# Interface edits in an antibody Fv against a TfoX domain protein

The target is a TfoX N-terminal domain-containing protein from Alphaproteobacteria. Nothing here was made or assayed, so all structures and binding effects are computed predictions.

Target sequence: MAYDKGLAQIMRDDLCDVIGISVKKLFGGLAFMYAGHMVCGIHKDGAMFRVGKDQEAEAKAIEGAGDMMFTGRKMGGLIDVTDEAFVDDNRRALCMGMALLHAQSLPPKS

Starting design: VH: QVQLVQSGAEVKKPGASVKVSCKAFGYTDRLSLIHWVRQAPGQGLEWVGWIVPVTGRTNYAQKFQGRVTMTRDTSISTAYMELSRLRSDDTAVYYCARASLFKQASDIWGQGTMVTVSS VL: DIQMTQSPSSVSASVGDRVTIACRASESIGNFLNWYQQRPGKAPQLLIYAASYLQSGVPSRFSGSGSGTDFTLTINSLQPEDFATYYCQQFVMNIPTFGGGTKLEIK

Numbering runs sequentially along each chain. In the starting model, the heavy chain lies along a target helix bearing Ala93, Gly97, Leu100, Leu101 and Gln104, and reaches a polar patch at target Asp54, Gln55 and Glu58. The light chain covers target Ile19, Tyr34 and the stretch from Gln104 to Pro108. Each round edits the working design, the best so far, and is compared with it.

## Round 1: heavy-chain W50M + R57N

Heavy-chain Trp50 rests against target Leu101. Heavy-chain Arg57 hydrogen-bonds to the target's Asp54 backbone, touches Gln55 and forms a salt bridge with Glu58. The W50M + R57N pair reduces predicted affinity and is dropped.

Met50 finds no lasting contact, and Asn57 only grazes target Gln55. Lost hydrophobic cover, lost charge pairing or both could be responsible.

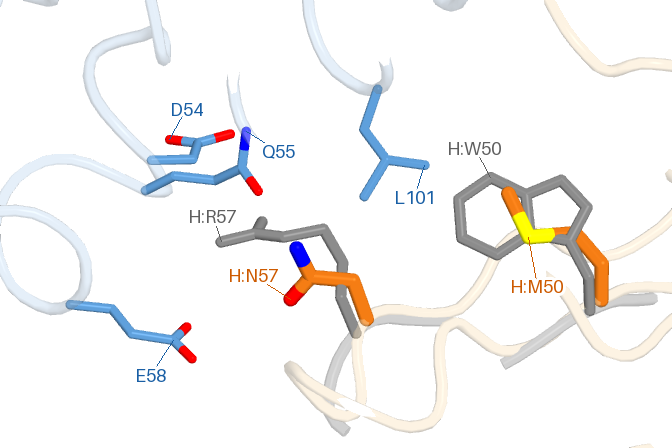
Heavy-chain W50M + R57N near target Asp54, Gln55, Glu58 and Leu101, with old side chains gray, new ones orange and target residues blue. Each close-up shows one of several predicted models, with close polar atoms joined by dashes; the text follows the consensus of the predictions, so the two can differ.

## Round 2: light-chain Y53K

Light-chain Tyr53 lies against target Ile19. Predicted binding for Y53K is about level with the working design, which stays unchanged.

Lys53 has no stable partner, and light-chain Phe32 and Tyr49 lose touch with target Pro108 and Ile19, respectively. The contacts do not explain why this costs so little.

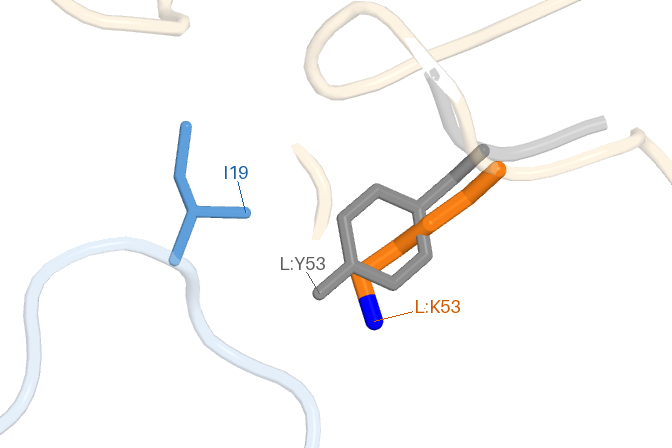
Light-chain Y53K beside target Ile19.

## Round 3: heavy-chain L101S + light-chain M93I

Heavy-chain Leu101 covers target Gly97 and Leu100, and its backbone hydrogen-bonds to target Gln104. Light-chain Met93 meets target Ser105 and Pro107. Computed affinity for this variant is far lower, and it is set aside.

No reliable pose emerges, so the new contacts are unknown. A small, polar serine plausibly leaves the helix uncovered, but the edits cannot be separated.

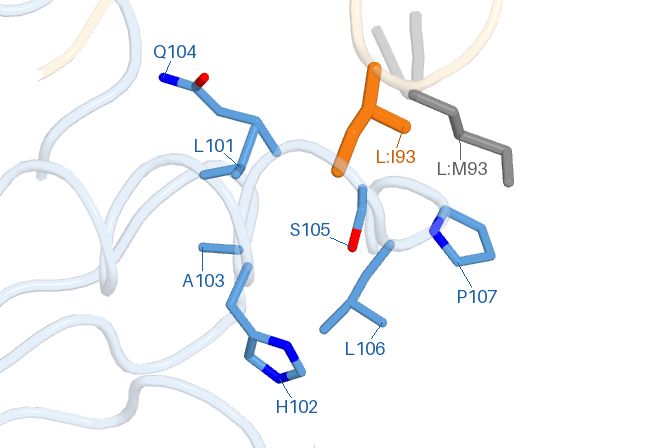
Light-chain M93I, laid onto the earlier design's pose, beside target Leu101 through Pro107.

## Round 4: light-chain G30N

Light-chain Gly30, in CDR-L1, makes no consistent contact with the target. The predicted binding verdict on G30N is favorable, and the edit joins the working design.

Asn30 hydrogen-bonds to the backbone of target Ser110. Its amide probably helps by reaching a polar group that glycine, lacking a side chain, cannot.

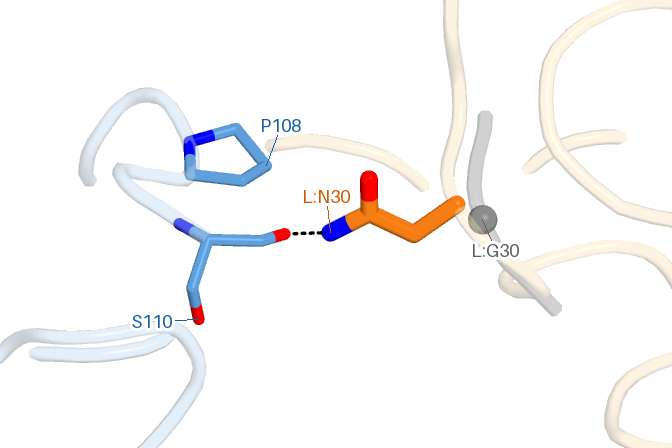
Light-chain G30N near target Pro108 and Ser110.

## Round 5: heavy-chain Q104K + light-chain N94L

Heavy-chain Gln104 hydrogen-bonds to target Tyr34 and leans on target Gln104, which light-chain Asn94 holds through backbone and side-chain hydrogen bonds. The variant is expected to fall far short in binding and is not kept.

Lys104 retains both target partners, while Leu94 touches target Leu101, Gln104 and Ser105 without hydrogen bonding. Light-chain Asn30 also loses its bond. Partial burial of a charge and the missing polar contacts may both contribute.

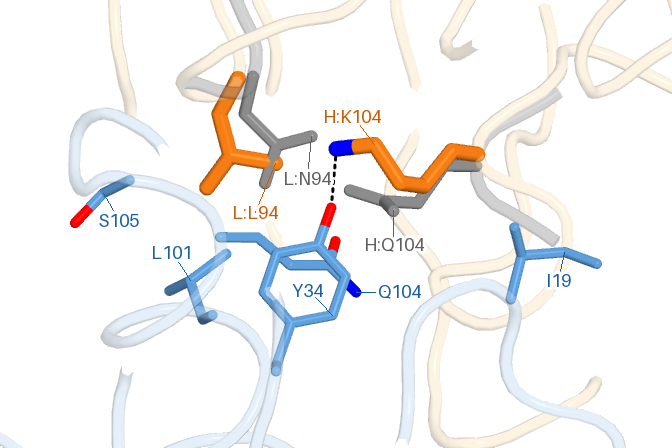
Heavy-chain Q104K + light-chain N94L among target Ile19, Tyr34, Leu101, Gln104 and Ser105.

## Round 6: heavy-chain F102H + light-chain F91H

Heavy-chain Phe102 contacts target Val18 and Leu100 and pairs backbones with target Ile19. Light-chain Phe91 skims target Tyr34. Together the edits enhance predicted affinity, and both are carried forward.

His102 sits against target Asp17 and Val18 and hydrogen-bonds to the Asp14 backbone, while His91 has no steady partner. A polar ring may suit this acidic edge, though neither edit is isolated.

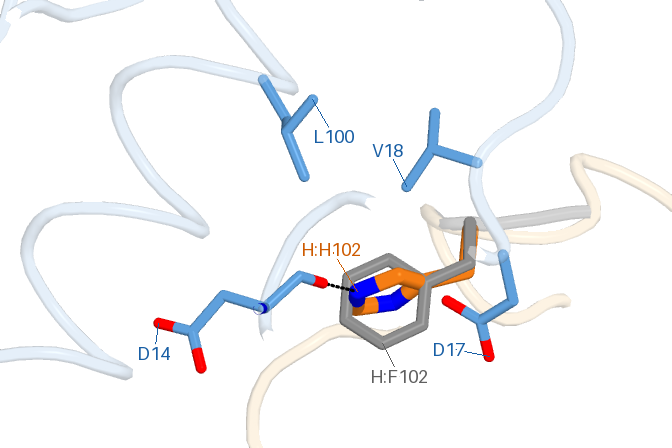
Heavy-chain F102H with target Asp14, Asp17, Val18 and Leu100.

## Round 7: heavy-chain R57H + light-chain M93V

Heavy-chain Arg57 spans target Asp54, Gln55 and Glu58, and light-chain Met93 touches target Ser105 and Pro107. Modelled binding shows a loss, so the working design stands.

His57 keeps target Gln55 and hydrogen-bonds to Glu58, but the salt bridge and Asp54 bond disappear. Val93 retains methionine's partners and adds target Leu106. Losing arginine therefore seems the likelier cause, though this is unproven.

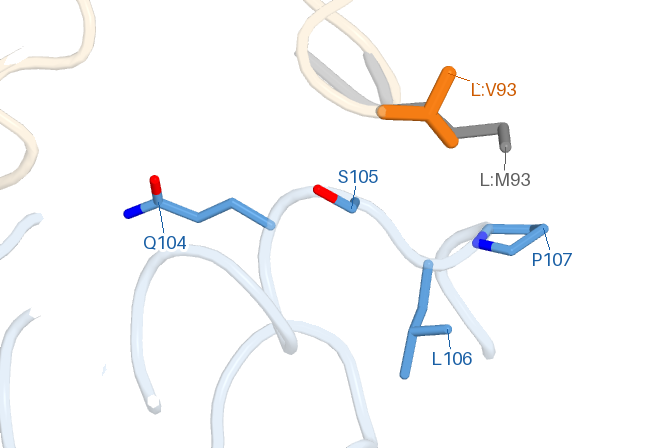
Light-chain M93V alongside target Gln104, Ser105, Leu106 and Pro107.

## Round 8: heavy-chain Q104W

Heavy-chain Gln104, in CDR-H3, now hydrogen-bonds to target Tyr34 and Gln104. Predicted affinity with Q104W is far lower, and glutamine stays.

Trp104 presses against target Leu101 and Gln104 but makes neither bond. The bulky ring appears to be a poor substitute for an amide between these polar groups.

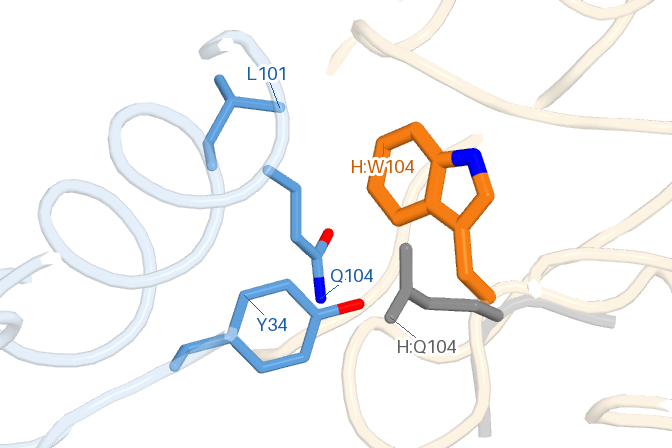
Heavy-chain Q104W with target Tyr34, Leu101 and Gln104.

## Round 9: heavy-chain T55Y

Heavy-chain Thr55, in CDR-H2, just brushes target Glu58 and Met98. The computed binding verdict on T55Y is neutral, and threonine remains.

Tyr55 hydrogen-bonds to target Gln55 and settles against Met98. These additions bring no clear benefit, perhaps because ordering and desolvating the larger side chain offsets them.

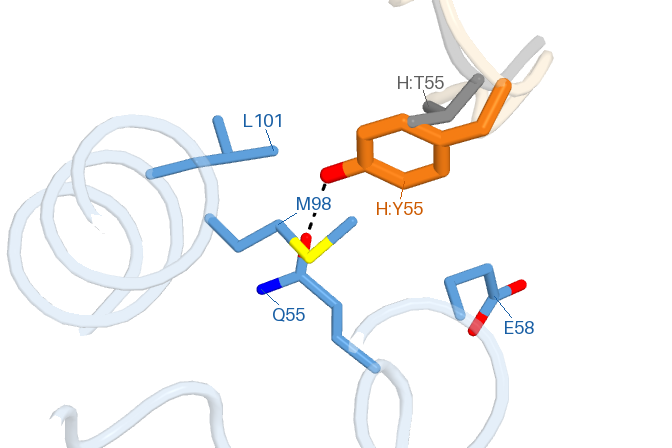
Heavy-chain T55Y near target Gln55, Glu58, Met98 and Leu101.

## Round 10: heavy-chain Q104T + light-chain N94G

Heavy-chain Gln104 links target Tyr34 and Gln104, while light-chain Asn94 touches the latter and bonds to its backbone. The variant is expected to bind far more weakly and is discarded.

Thr104 hardly reaches either partner, and Gly94 keeps only the backbone bond. The shorter residues probably underfill the site, and glycine may also loosen its loop.

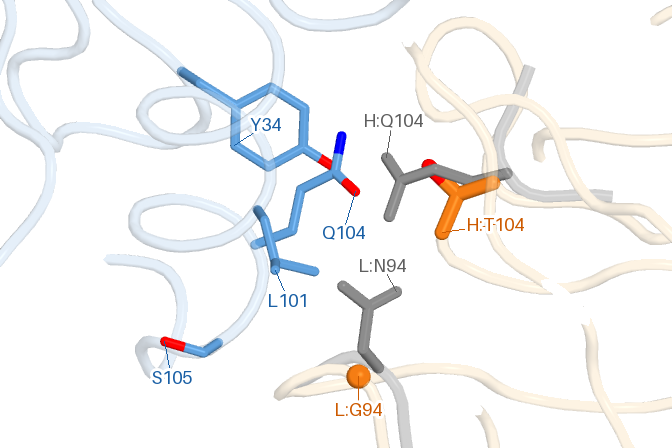
Heavy-chain Q104T + light-chain N94G around target Tyr34, Leu101, Gln104 and Ser105.

## Round 11: heavy-chain W50Y + R57N

Heavy-chain Trp50 covers target Leu101, and heavy-chain Arg57 engages target Asp54, Gln55 and Glu58. The pair of edits lowers modelled affinity and is not adopted.

Tyr50 only grazes target Ser105, and Asn57 makes faint contact with target Gln55 and Glu58. As in round 1, both sites lose contact, and keeping an aromatic ring does not rescue the pair.

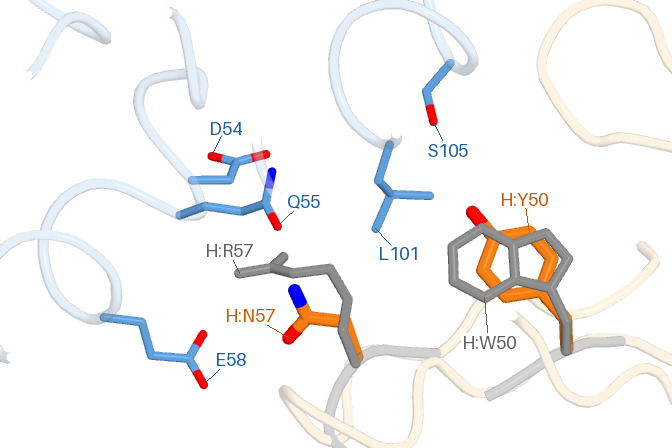
Heavy-chain W50Y + R57N with target Asp54, Gln55, Glu58, Leu101 and Ser105.

## Round 12: heavy-chain R57S + L101I

Heavy-chain Arg57 holds the acidic patch, while heavy-chain Leu101 lies across target Gly97, Leu100 and Leu101. The predicted result is a loss of binding, and neither edit is kept.

Ser57 has no lasting contact. Ile101 keeps target Leu100 and the backbone bond to target Gln104 but covers less helix. Either serine's short reach or isoleucine's different branching could account for the decline.

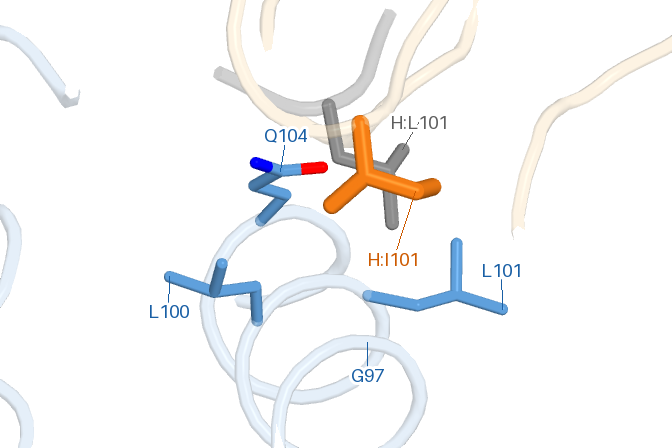
Heavy-chain L101I against target Gly97, Leu100, Leu101 and Gln104.

## Round 13: heavy-chain L33F

Heavy-chain Leu33, in CDR-H1, scarcely reaches target Leu101. Computed affinity with L33F is lower, so leucine stays.

Phe33 makes fuller contact there, but heavy-chain Leu101 loses target Leu100, and light-chain Asn94 loses its backbone bond to target Gln104. The ring may gain its contact by displacing useful neighbors.

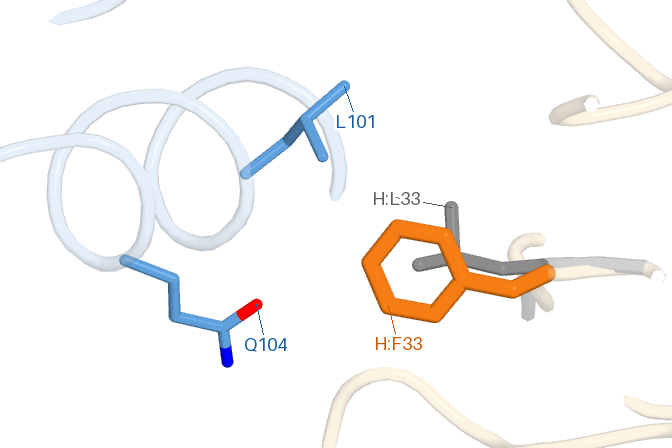
Heavy-chain L33F near target Leu101 and Gln104.

## Round 14: heavy-chain Q104K

Heavy-chain Gln104 bridges target Tyr34 and Gln104 with hydrogen bonds. With Q104K alone, the variant is expected to fall short of the working design and is dropped.

Lys104 bonds to target Gln104 but loses Tyr34. Lysine kept that bond in round 5, which also fared poorly, so the preference may involve glutamine's neutrality and its ability to both donate and accept hydrogen bonds.

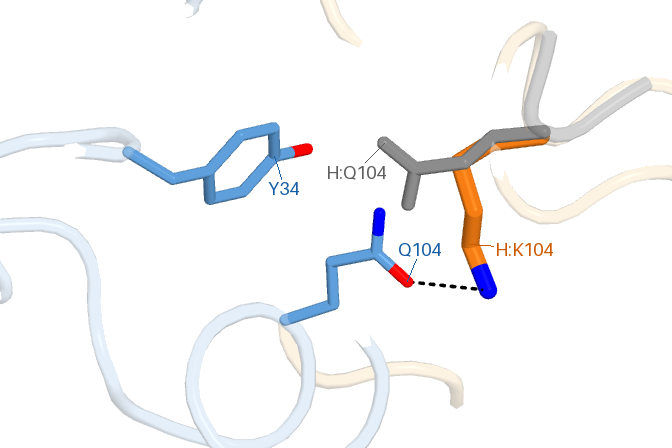
Heavy-chain Q104K with target Tyr34 and Gln104.

## Round 15: heavy-chain V52F + light-chain N94L

Heavy-chain Val52 lightly touches target Leu101, and light-chain Asn94 contacts target Gln104 and bonds to its backbone. The predicted binding verdict is favorable, and both edits enter the working design.

Phe52 covers target Gly97 and Leu101, while Leu94 stays against target Gln104 without the bond. The ring plausibly fills space that glycine leaves on the helix, though neither edit is isolated. N94L also appeared in round 5, so that loss does not rule out leucine here.

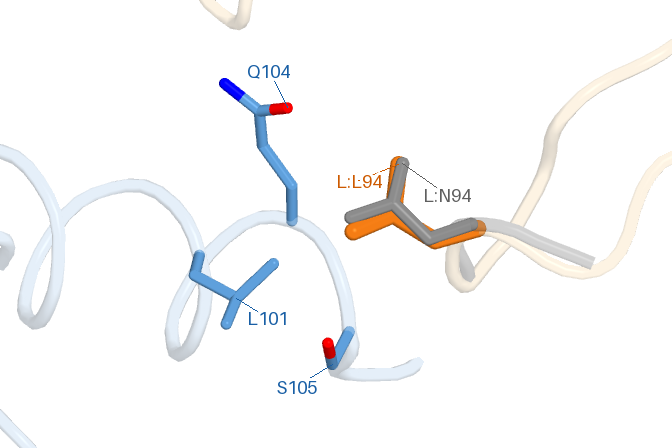
Light-chain N94L beside target Leu101, Gln104 and Ser105.

## The resulting design and what the target wants

The best design carries heavy-chain V52F + F102H and light-chain G30N + F91H + N94L. It ranks far above the start in predicted binding, with a confidently modelled interface.

Final design: VH: QVQLVQSGAEVKKPGASVKVSCKAFGYTDRLSLIHWVRQAPGQGLEWVGWIFPVTGRTNYAQKFQGRVTMTRDTSISTAYMELSRLRSDDTAVYYCARASLHKQASDIWGQGTMVTVSS VL: DIQMTQSPSSVSASVGDRVTIACRASESINNFLNWYQQRPGKAPQLLIYAASYLQSGVPSRFSGSGSGTDFTLTINSLQPEDFATYYCQQHVMLIPTFGGGTKLEIK

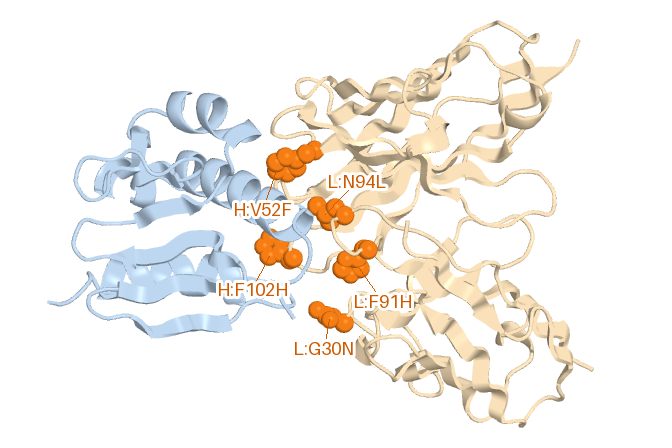
The final complex, with the target pale blue, the binder pale orange and side chains that differ from the start as orange spheres.

The predictions favor hydrophobic cover over target Gly97, Leu100 and Leu101, supplied by heavy-chain Trp50, Phe52 and Leu101. Beside it, they favor a neutral amide at heavy-chain 104, long enough to reach target Tyr34 and Gln104.

Around this core, they favor light-chain Asn30, although its bond to target Ser110 is absent from the final model. Heavy-chain His102 near target Asp17 and Arg57 near target Asp54 are supported only by paired edits, and the arginine's salt bridge does not persist in the final model. Light-chain 53 and heavy-chain 55 each tolerate the replacement tried.

The predictions argue against charged, bulky or short residues at heavy-chain 104 and against phenylalanine at heavy-chain 33. Less directly, they also discourage giving up Trp50, Arg57 or Leu101 of the heavy chain.